# Mutational analysis of a minibinder against a DinB family protein from Cytophagales

Target sequence: MNTRLLLIIVFCIVGVSAHSQSNFAIEFGPVWQRAKTYTIKMAEAMPEKFYQYKPTKDAKTFEEELTHITNNIGFLQYYVTGVKANFLDGFKKTGKSKSETLSMLNKAFDAITQQIEKLQDKEAKHSVKFFAKNVAMTKKGIYYLIRDHLTHHRAQLVVYLRLKGIKPPRYVGW

Starting binder sequence: DAELARIRARVSRFSPAQLDRLRDAIADYFDGDMPDDVVVNVSGDDDDPDGRFTYSELMLAGFALHQIEKAQ

Here is the predicted structure of the unmutated complex.
């Protein structure tokens, strides 16, 4: 067997072993991608001049709510990865422009996409201690919570759009 | 990260009651009801500097608590 044929066989064996997607990634990956698409379209629909709009004195601004979503993603993913998120680095805590806010959101969504793509089913089922007393969650359970928290705040932001007379984008959150 | 290390040192000295109040404060931050400039005190003494957190610092306190619990 010649050297070129041996390298092809080894590459194919390694390639097959390396690229199998987990069942979690197959199920959650498309859901997460639609969550990204809908959230980015919703954030794009708000004009720059309304990014610091809030419906009441005690509410967060449109930008602050999007920042909170991103901060929560960074907080929750730590319980899966054990690594402090870097996709918040270099961003202001509040008062971001529309372009800064969209950049931050895209980094956060893409970081989670990369984590989901690497997470094997055995690891996805591992329990970790959560911050709440006597609470444990599976690693995949933390990603479901990331989506649930995103949905909770994003639904509020759709109302911000309506209050400014902006039609929300078509729902694709399935 | 020097800030996380300082917060971990503070959290490692907390009593069980202070840890319970810290978990409650983290839960409140998780919901996002308070702006980041709000200061909470998780000790029984409002003047205790070791118990004072901004909501921005509570994320780091959650990481510190997780690190401490993993080391046990």
């Amino acid at each position: 067997m010649n050297t070129r044929l041996l390298l092809i066989i080894v590459f194919c064996i390694v390639g097959v072993s390396a690229h199998s997607q987990s069942n979690f990634a197959i199920e959650f990956g498309p859901v997460w991608q639609r969550a990204k698409t809908y959230t980015i379209k919703m954030a794009e629909a708000m004009p720059e001049k309304f990014y610091q709009y809030k419906p009441t004195k005690d509410a967060k601004t449109f930008e602050e709510e999007l920042t909170h979503i991103t901060n929560n993603i960074g907080f929750l993913q730590y319980y899966v990865t054990g690594v402090k998120a870097n996709f918040l680095d270099g961003f202001k805590k509040t008062g971001k422009s529309k372009s800064e806010t969209l950049s931050m959101l895209n980094k956060a969504f893409d970081a989670i996409t990369q984590q989901i793509e690497k997470l094997q089913d055995k690891e996805a089922k591992h329990s970790v201690k959560f911050f709440a007393k006597n609470v444990a969650m599976t690693k995949k359970g933390i990603y479901y919570l990331i989506r649930d928290h995103l949905t909770h705040h994003r639904a509020q932001l759709v109302v911000y759009l309506r209050l400014k007379g902006i039609k929300p984008p078509r729902y694709v959150g399935w | 990260d020097a800030e996380l290390a300082r917060i971990r040192a503070r959290v490692s000295r907390f009593s069980p009651a202070q840890l319970d109040r810290l978990r409650d404060a983290i839960a409140d931050y998780f919901d996002g009801d308070m702006p980041d400039d709000v200061v909470v005190n998780v000790s029984g003494d409002d003047d205790d500097p070791d118990g004072r957190f901004t909501y921005s610092e509570l994320m780091l306190a959650g990481f510190a608590l997780h690190q401490i619990e993993k080391a046990q």

All structures and binding effects described here are model predictions, and experiments might show otherwise.

## 1. Design I26V

I26V was predicted to be deleterious. In the binder's second helix, Val26 still met target Phe75 and Phe131, as Ile26 had, but binder Arg23 lost its hydrogen bond to the Phe131 backbone. The shorter side chain may have filled this aromatic patch less well.

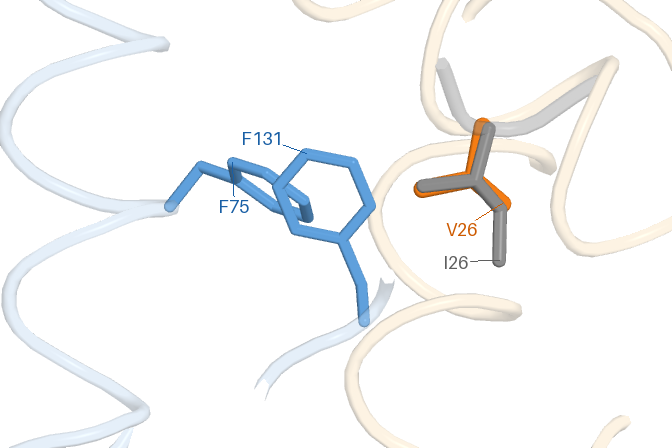
I26V beside target Phe75 and Phe131, with the old side chain gray, the new one orange and target residues blue. In every panel, a dashed line is a polar contact in that particular model; the text follows the consensus of the predictions, so the two can differ.

## 2. Design I26L+D31E+F63Y

Together, I26L+D31E+F63Y were predicted to be neutral, leaving the baseline unchanged. Leu26 kept both phenylalanine contacts, the Glu31 backbone hydrogen-bonded to target His153, and Tyr63, in the third helix, bonded to the target's Gly74 backbone. Losses may have offset these gains: binder Ala27 left target Phe131, and binder Gly62 lost its backbone hydrogen bond to target Tyr79.

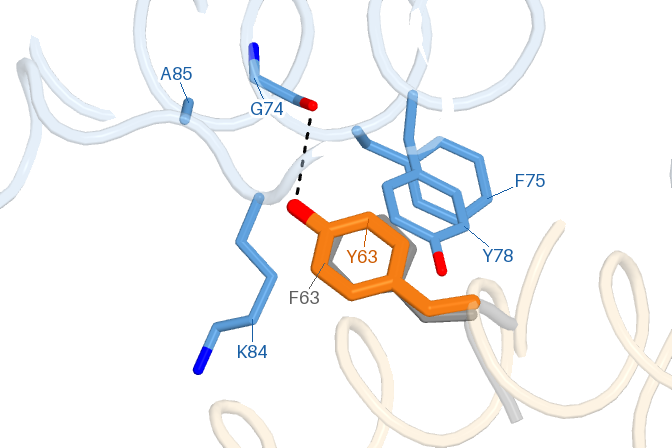
F63Y with target Gly74, Phe75, Tyr78 and Lys84.

## 3. Design R23N+D31N

R23N+D31N was predicted to be deleterious. Binder Arg23 had lain against target Phe131 and Lys133 and hydrogen-bonded to the Phe131 backbone, whereas the shorter Asn23 scarcely reached either. That loss plausibly outweighed a new backbone bond from Asn31 to target His153, although neither mutation was tested alone.

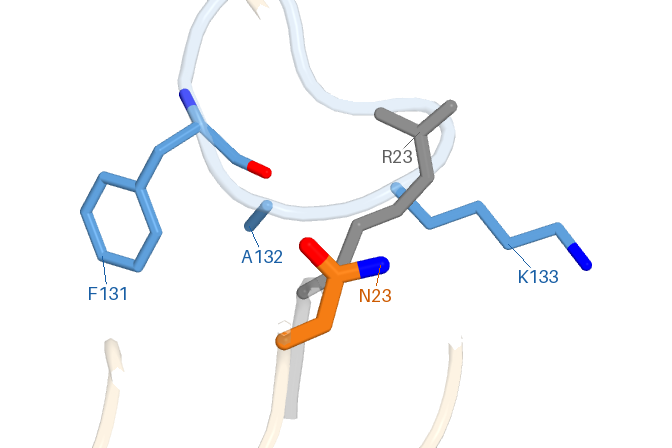
R23N near target Phe131, Ala132 and Lys133.

## 4. Design I26Y

A strongly deleterious effect was predicted for I26Y. Tyr26 retained target Phe75 and Phe131, but neighboring Ala27 lost Phe131, and the backbone hydrogen bond to target Lys60 passed from binder Met34 to Gly32. Alongside I26V, this suggested a site suited to a medium-sized aliphatic side chain.

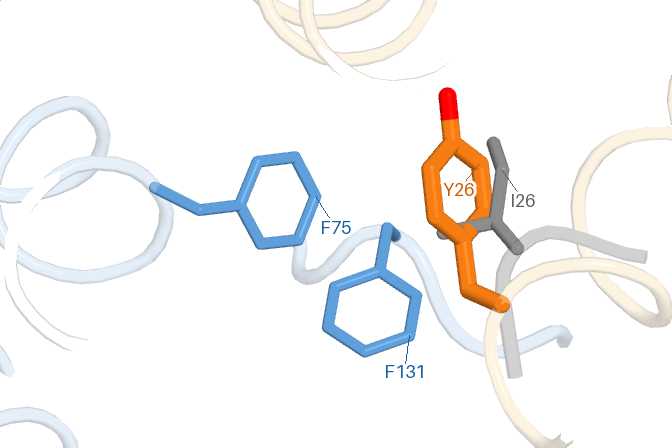
I26Y with target Phe75 and Phe131.

## 5. Design R23Y+F63Y

The pair R23Y+F63Y was predicted to be deleterious. Tyr23 rested against target Phe131, Ala132 and Lys133 without arginine's hydrogen bond, while Tyr63 again bonded to the target's Gly74 backbone. Since F63Y had also appeared in a neutral design, R23Y was the likelier cause.

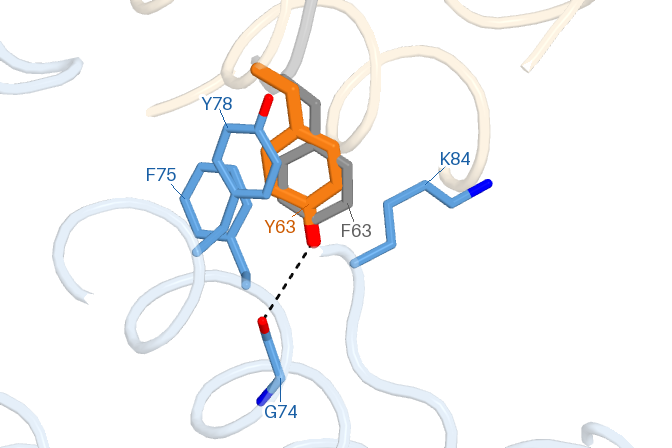
F63Y beside target Gly74, Phe75, Tyr78 and Lys84.

## 6. Design D1P+M34A+F63W

D1P+M34A+F63W was predicted to be deleterious. Proline removed the N-terminal salt bridge to target Lys84, while Ala34 preserved the backbone bond to target Lys60. Trp63 added a hydrogen bond to the target's Phe75 backbone, but binder Phe30 lost target Leu145. The lost charge or the larger ring could have been responsible.

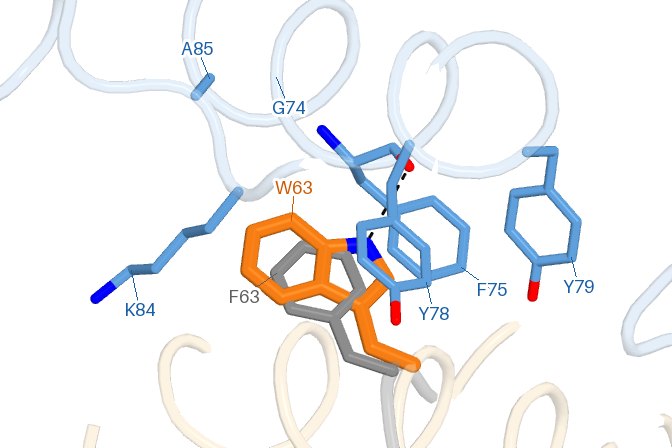
F63W among target Phe75, Tyr78, Tyr79 and Lys84.

## 7. Design D31L+G62L

For D31L+G62L, the predicted effect was strongly deleterious. Asp31 had only grazed the target's histidines, whereas Leu31 met target Phe75, Leu76 and Phe131 in a shifted pose. Leu62 contacted target Phe75 and Tyr79 but lacked glycine's backbone bond to Tyr79. Binder Arg23, Ile26 and Phe30 all lost interactions, suggesting that the new hydrophobic contacts came at the expense of established ones.

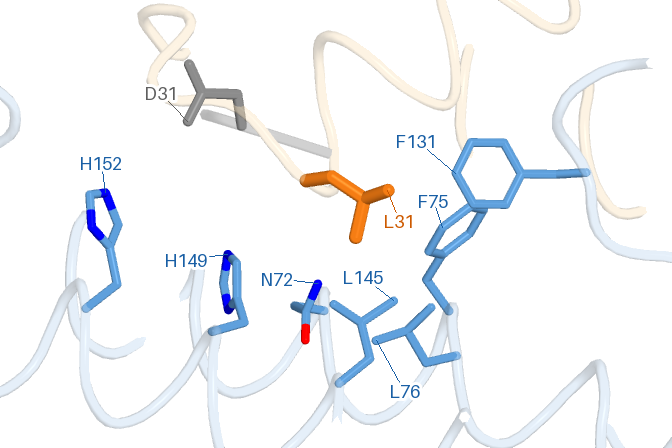
D31L with target Phe75, Leu76, Phe131 and His152.

## 8. Design Y29W

Y29W was predicted to be beneficial and became the baseline. Tyr29, in the binder's second helix, had made only marginal contact with target His68 and Asn71. Trp29 settled against target Asn71 and Phe75, so the broader indole ring probably covered surface that tyrosine had left open.

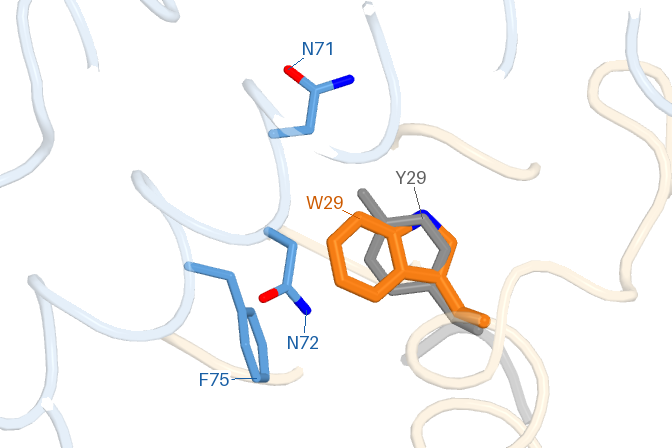
Y29W beside target Asn71, Asn72 and Phe75.

## 9. Design D31Y+G32H+D36Q

D31Y+G32H+D36Q was predicted to be deleterious. Tyr31 lost the backbone bond that Asp31 made to target His153 in the baseline, and His32, in the following loop, found no stable partner. Gln36 relieved the like-charge proximity to target Glu64 but gave up a salt bridge to target Lys60. The lost polar interactions may have dominated.

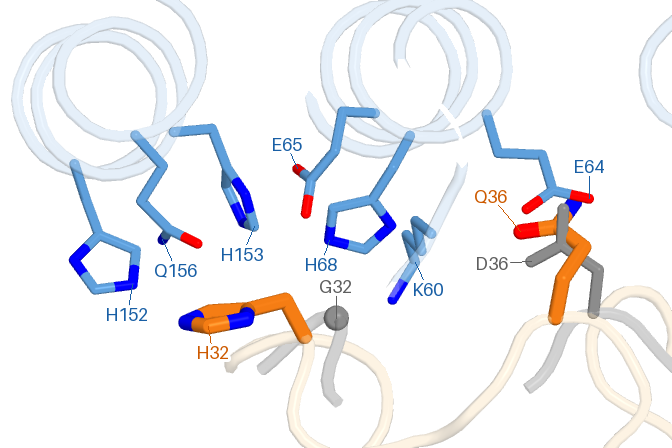
D36Q and G32H near target Lys60, Glu64, His68 and His153.

## 10. Design Y55F+G62E

The combination Y55F+G62E was predicted to be strongly deleterious. Lacking a hydroxyl, Phe55 lost the hydrogen bond to target His68. Glu62 bonded to target Tyr79 and the backbone of Phe131 and Ala132, but the pose shifted, separating binder Asp20 and Arg23 from target Lys133 and binder Ile26 from target Phe75. As with G62L, a side chain here may have displaced the binder.

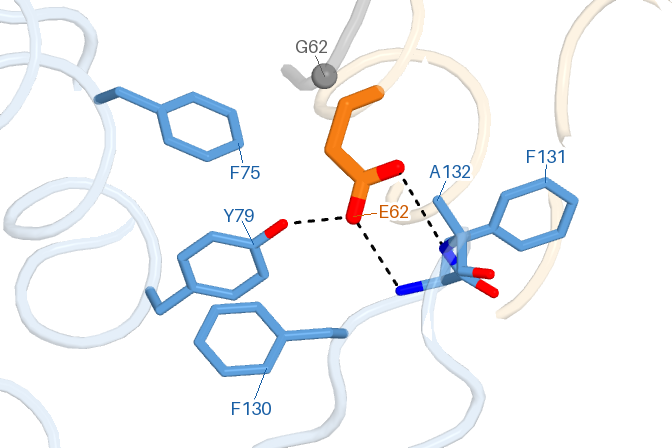
G62E with target Phe75, Tyr79, Phe131 and Ala132.

## 11. Design D36E+E69N

D36E+E69N was predicted to be beneficial and was carried forward. Near the end of the third helix, Asn69 lay against target Lys129, which Glu69 had only brushed. Glu36 stayed beside target Glu64 but lacked the Lys60 salt bridge in this model. The contacts did not clearly explain the gain or apportion it between the mutations.

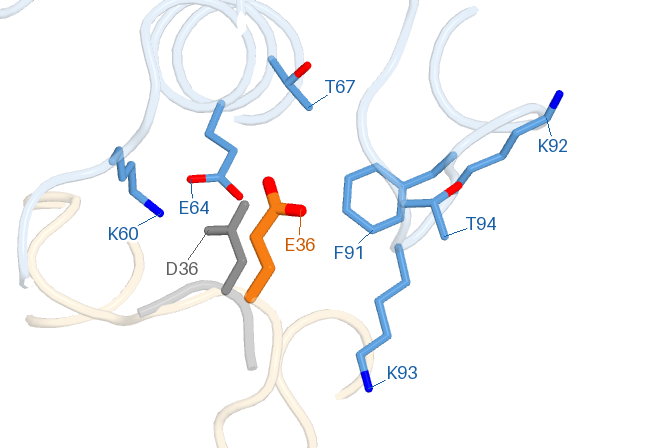
D36E near target Lys60, Glu64 and Lys93.

## 12. Design L4I+S15T+V38A

A beneficial effect was predicted for L4I+S15T+V38A, which became the baseline. Ile4, in the first helix, remained peripheral, now near target Lys84 rather than Tyr78, and loop positions 15 and 38 had no stable target contact before or after. Binder Asp20 and Ser56 gained packing with target Lys133 and Lys92, respectively, so the effect may have been indirect.

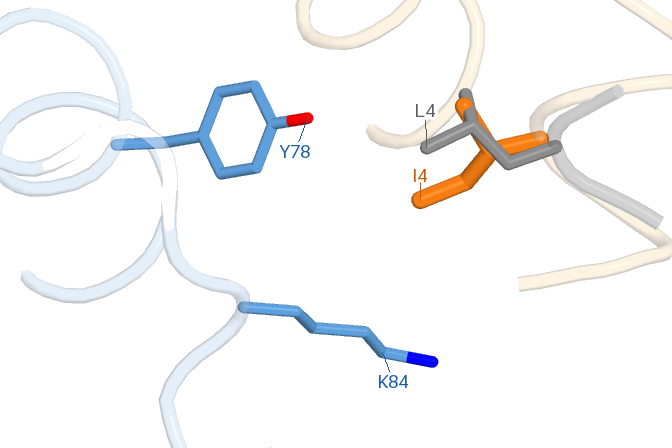
L4I with target Tyr78 and Lys84.

## 13. Design D31Q+E36K

D31Q+E36K was predicted to be deleterious. Gln31 lost the backbone bond to target His153. Glu36 had formed a salt bridge with target Lys60 in the current baseline; Lys36 instead bonded to the target's Lys93 backbone and approached Lys96, a possible source of repulsion. Binder Glu3 and Ser56 also lost target Lys92.

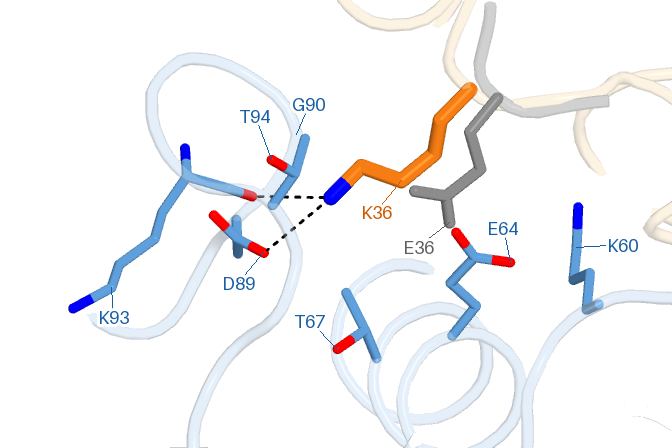
E36K near target Lys60, Glu64 and Lys93.

## 14. Design W29Y

The reversion W29Y was predicted to be strongly deleterious. Tyr29 again only skirted target His68 and Asn71, giving up tryptophan's packing with Asn71 and Phe75. This isolated change supported a direct contribution from the indole ring.

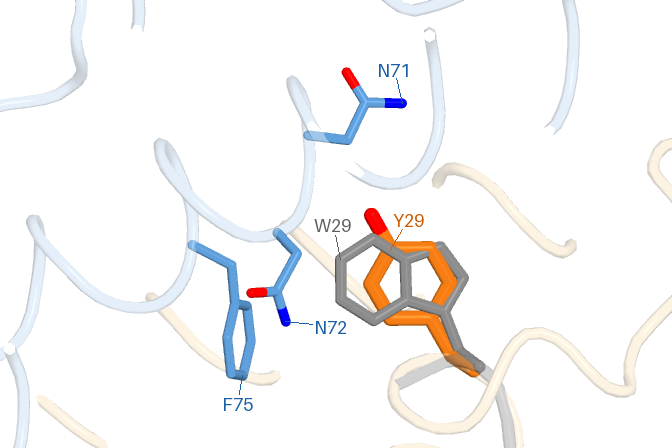
W29Y beside target Asn71, Asn72 and Phe75.

## 15. Design G32E+L60F+G62L

G32E+L60F+G62L was predicted to be strongly deleterious. Glu32 had no stable partner, and Phe60 lost leucine's contact with target Phe91. Leu62 kept the backbone bond to target Tyr79 and met Phe75 and Phe131, but binder Ile26 lost Phe75 and Trp29 lost target Asn71. Crowding at position 62 was again plausible, though not isolated.

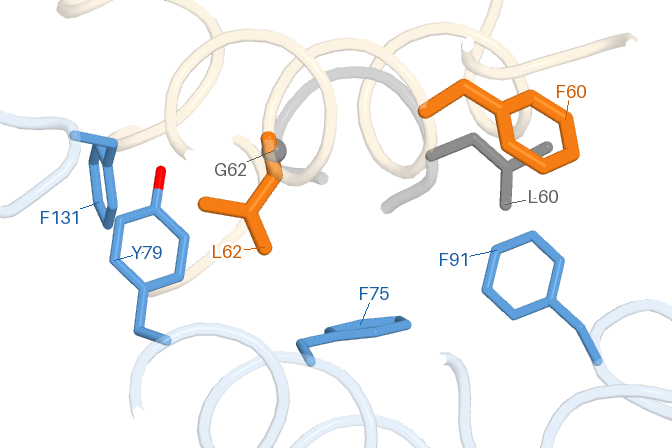
G62L and L60F with target Phe75, Tyr79, Phe91 and Phe131.

## 16. Design E3N+R23L+I26M

The predicted effect of E3N+R23L+I26M was deleterious. Asn3 lost the salt bridge to target Lys92. Leu23 still touched target Phe131 but could not supply arginine's hydrogen bond and no longer reached Ala132 or Lys133. Met26 retained both phenylalanine contacts, making the polar losses the likelier explanation.

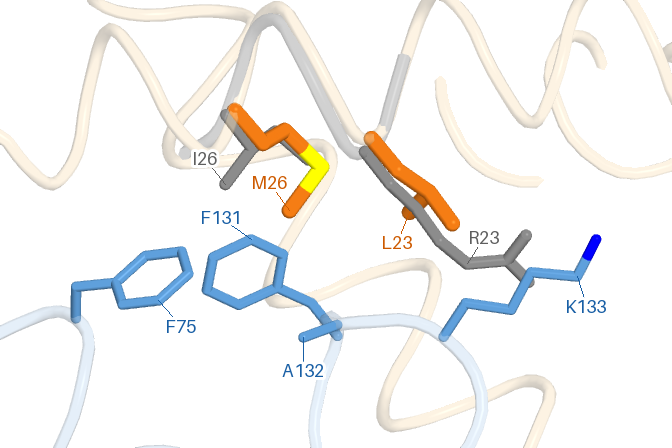
R23L and I26M with target Phe75, Phe131, Ala132 and Lys133.

## 17. Design E36R+H66L

E36R+H66L was predicted to be deleterious. Arg36 traded the salt bridge with target Lys60 for one with target Glu63 and came close to target Lys96, while Leu66 preserved histidine's contacts with target Tyr78 and Tyr79. As with E36K, binder Glu3 and Ser56 lost target Lys92, suggesting that positive charge suited this lysine-rich region poorly.

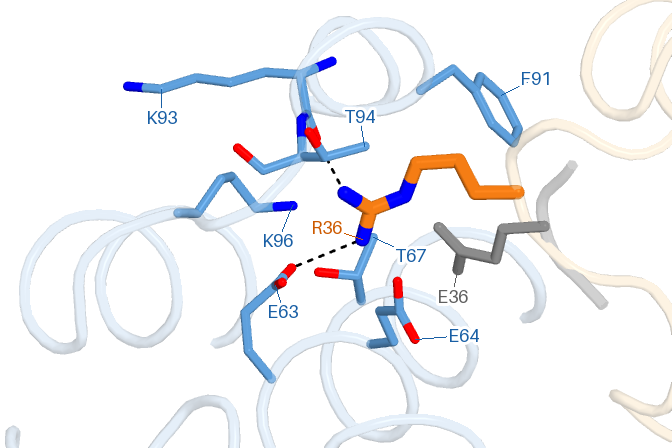
E36R near target Glu63, Glu64 and Lys96.

## 18. Design R23Q+G32H

Predictions classed R23Q+G32H as deleterious. Gln23 kept the hydrogen bond to the target's Phe131 backbone but lost packing with Phe131 and Ala132. His32 gained contacts with target Lys60, His68 and His153, while binder Asp31 lost its bond to His153. Arginine's long side chain may therefore have mattered beyond its hydrogen bond.

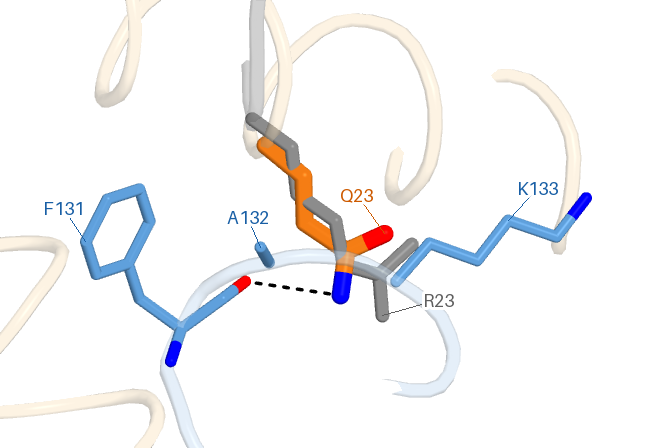
R23Q beside target Phe131, Ala132 and Lys133.

## Final design and interface preferences

The best design was design 12, which carried L4I+S15T+Y29W+D36E+V38A+E69N. It had a confidently modelled interface and was predicted to be a large improvement on the starting binder.

Final binder sequence: DAEIARIRARVSRFTPAQLDRLRDAIADWFDGDMPEDAVVNVSGDDDDPDGRFTYSELMLAGFALHQINKAQ

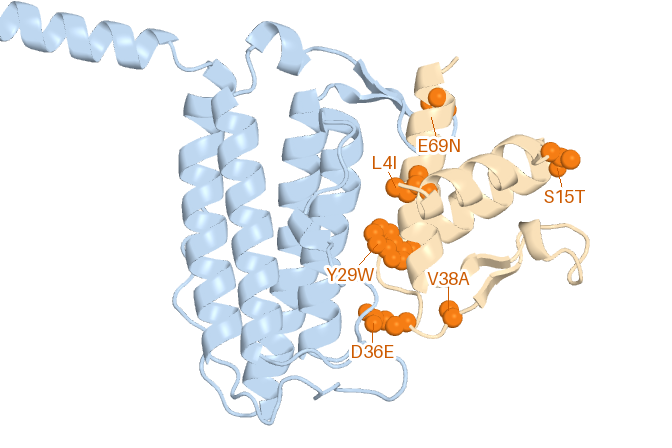
The final complex, with the target pale blue, the binder pale orange and side chains differing from the start as orange spheres.

The predictions favored hydrophobic coverage of target Phe75 and Phe131, with tryptophan at binder position 29 and isoleucine, or possibly leucine, at 26. Binder Phe30, never mutated, reached both rings as well as target Leu76, Leu145 and His149. From the third helix, Met59 and Phe63 also covered Phe75, Leu60 met target Phe91, and His66 lay against target Tyr78 and Tyr79.

Around this core, the models favored arginine at binder position 23, an acidic residue at 31, glycine at 32 and 62, and acidic residues at 1, 3, 20 and 36 facing target lysines. They disfavored valine or tyrosine at 26, positive charge at 36 and, most sharply, tyrosine at 29 or 26 and designs with a side chain at 62. Only the preferences at 26 and 29 rested on single mutations; the others were inferred from combinations or modelled contacts.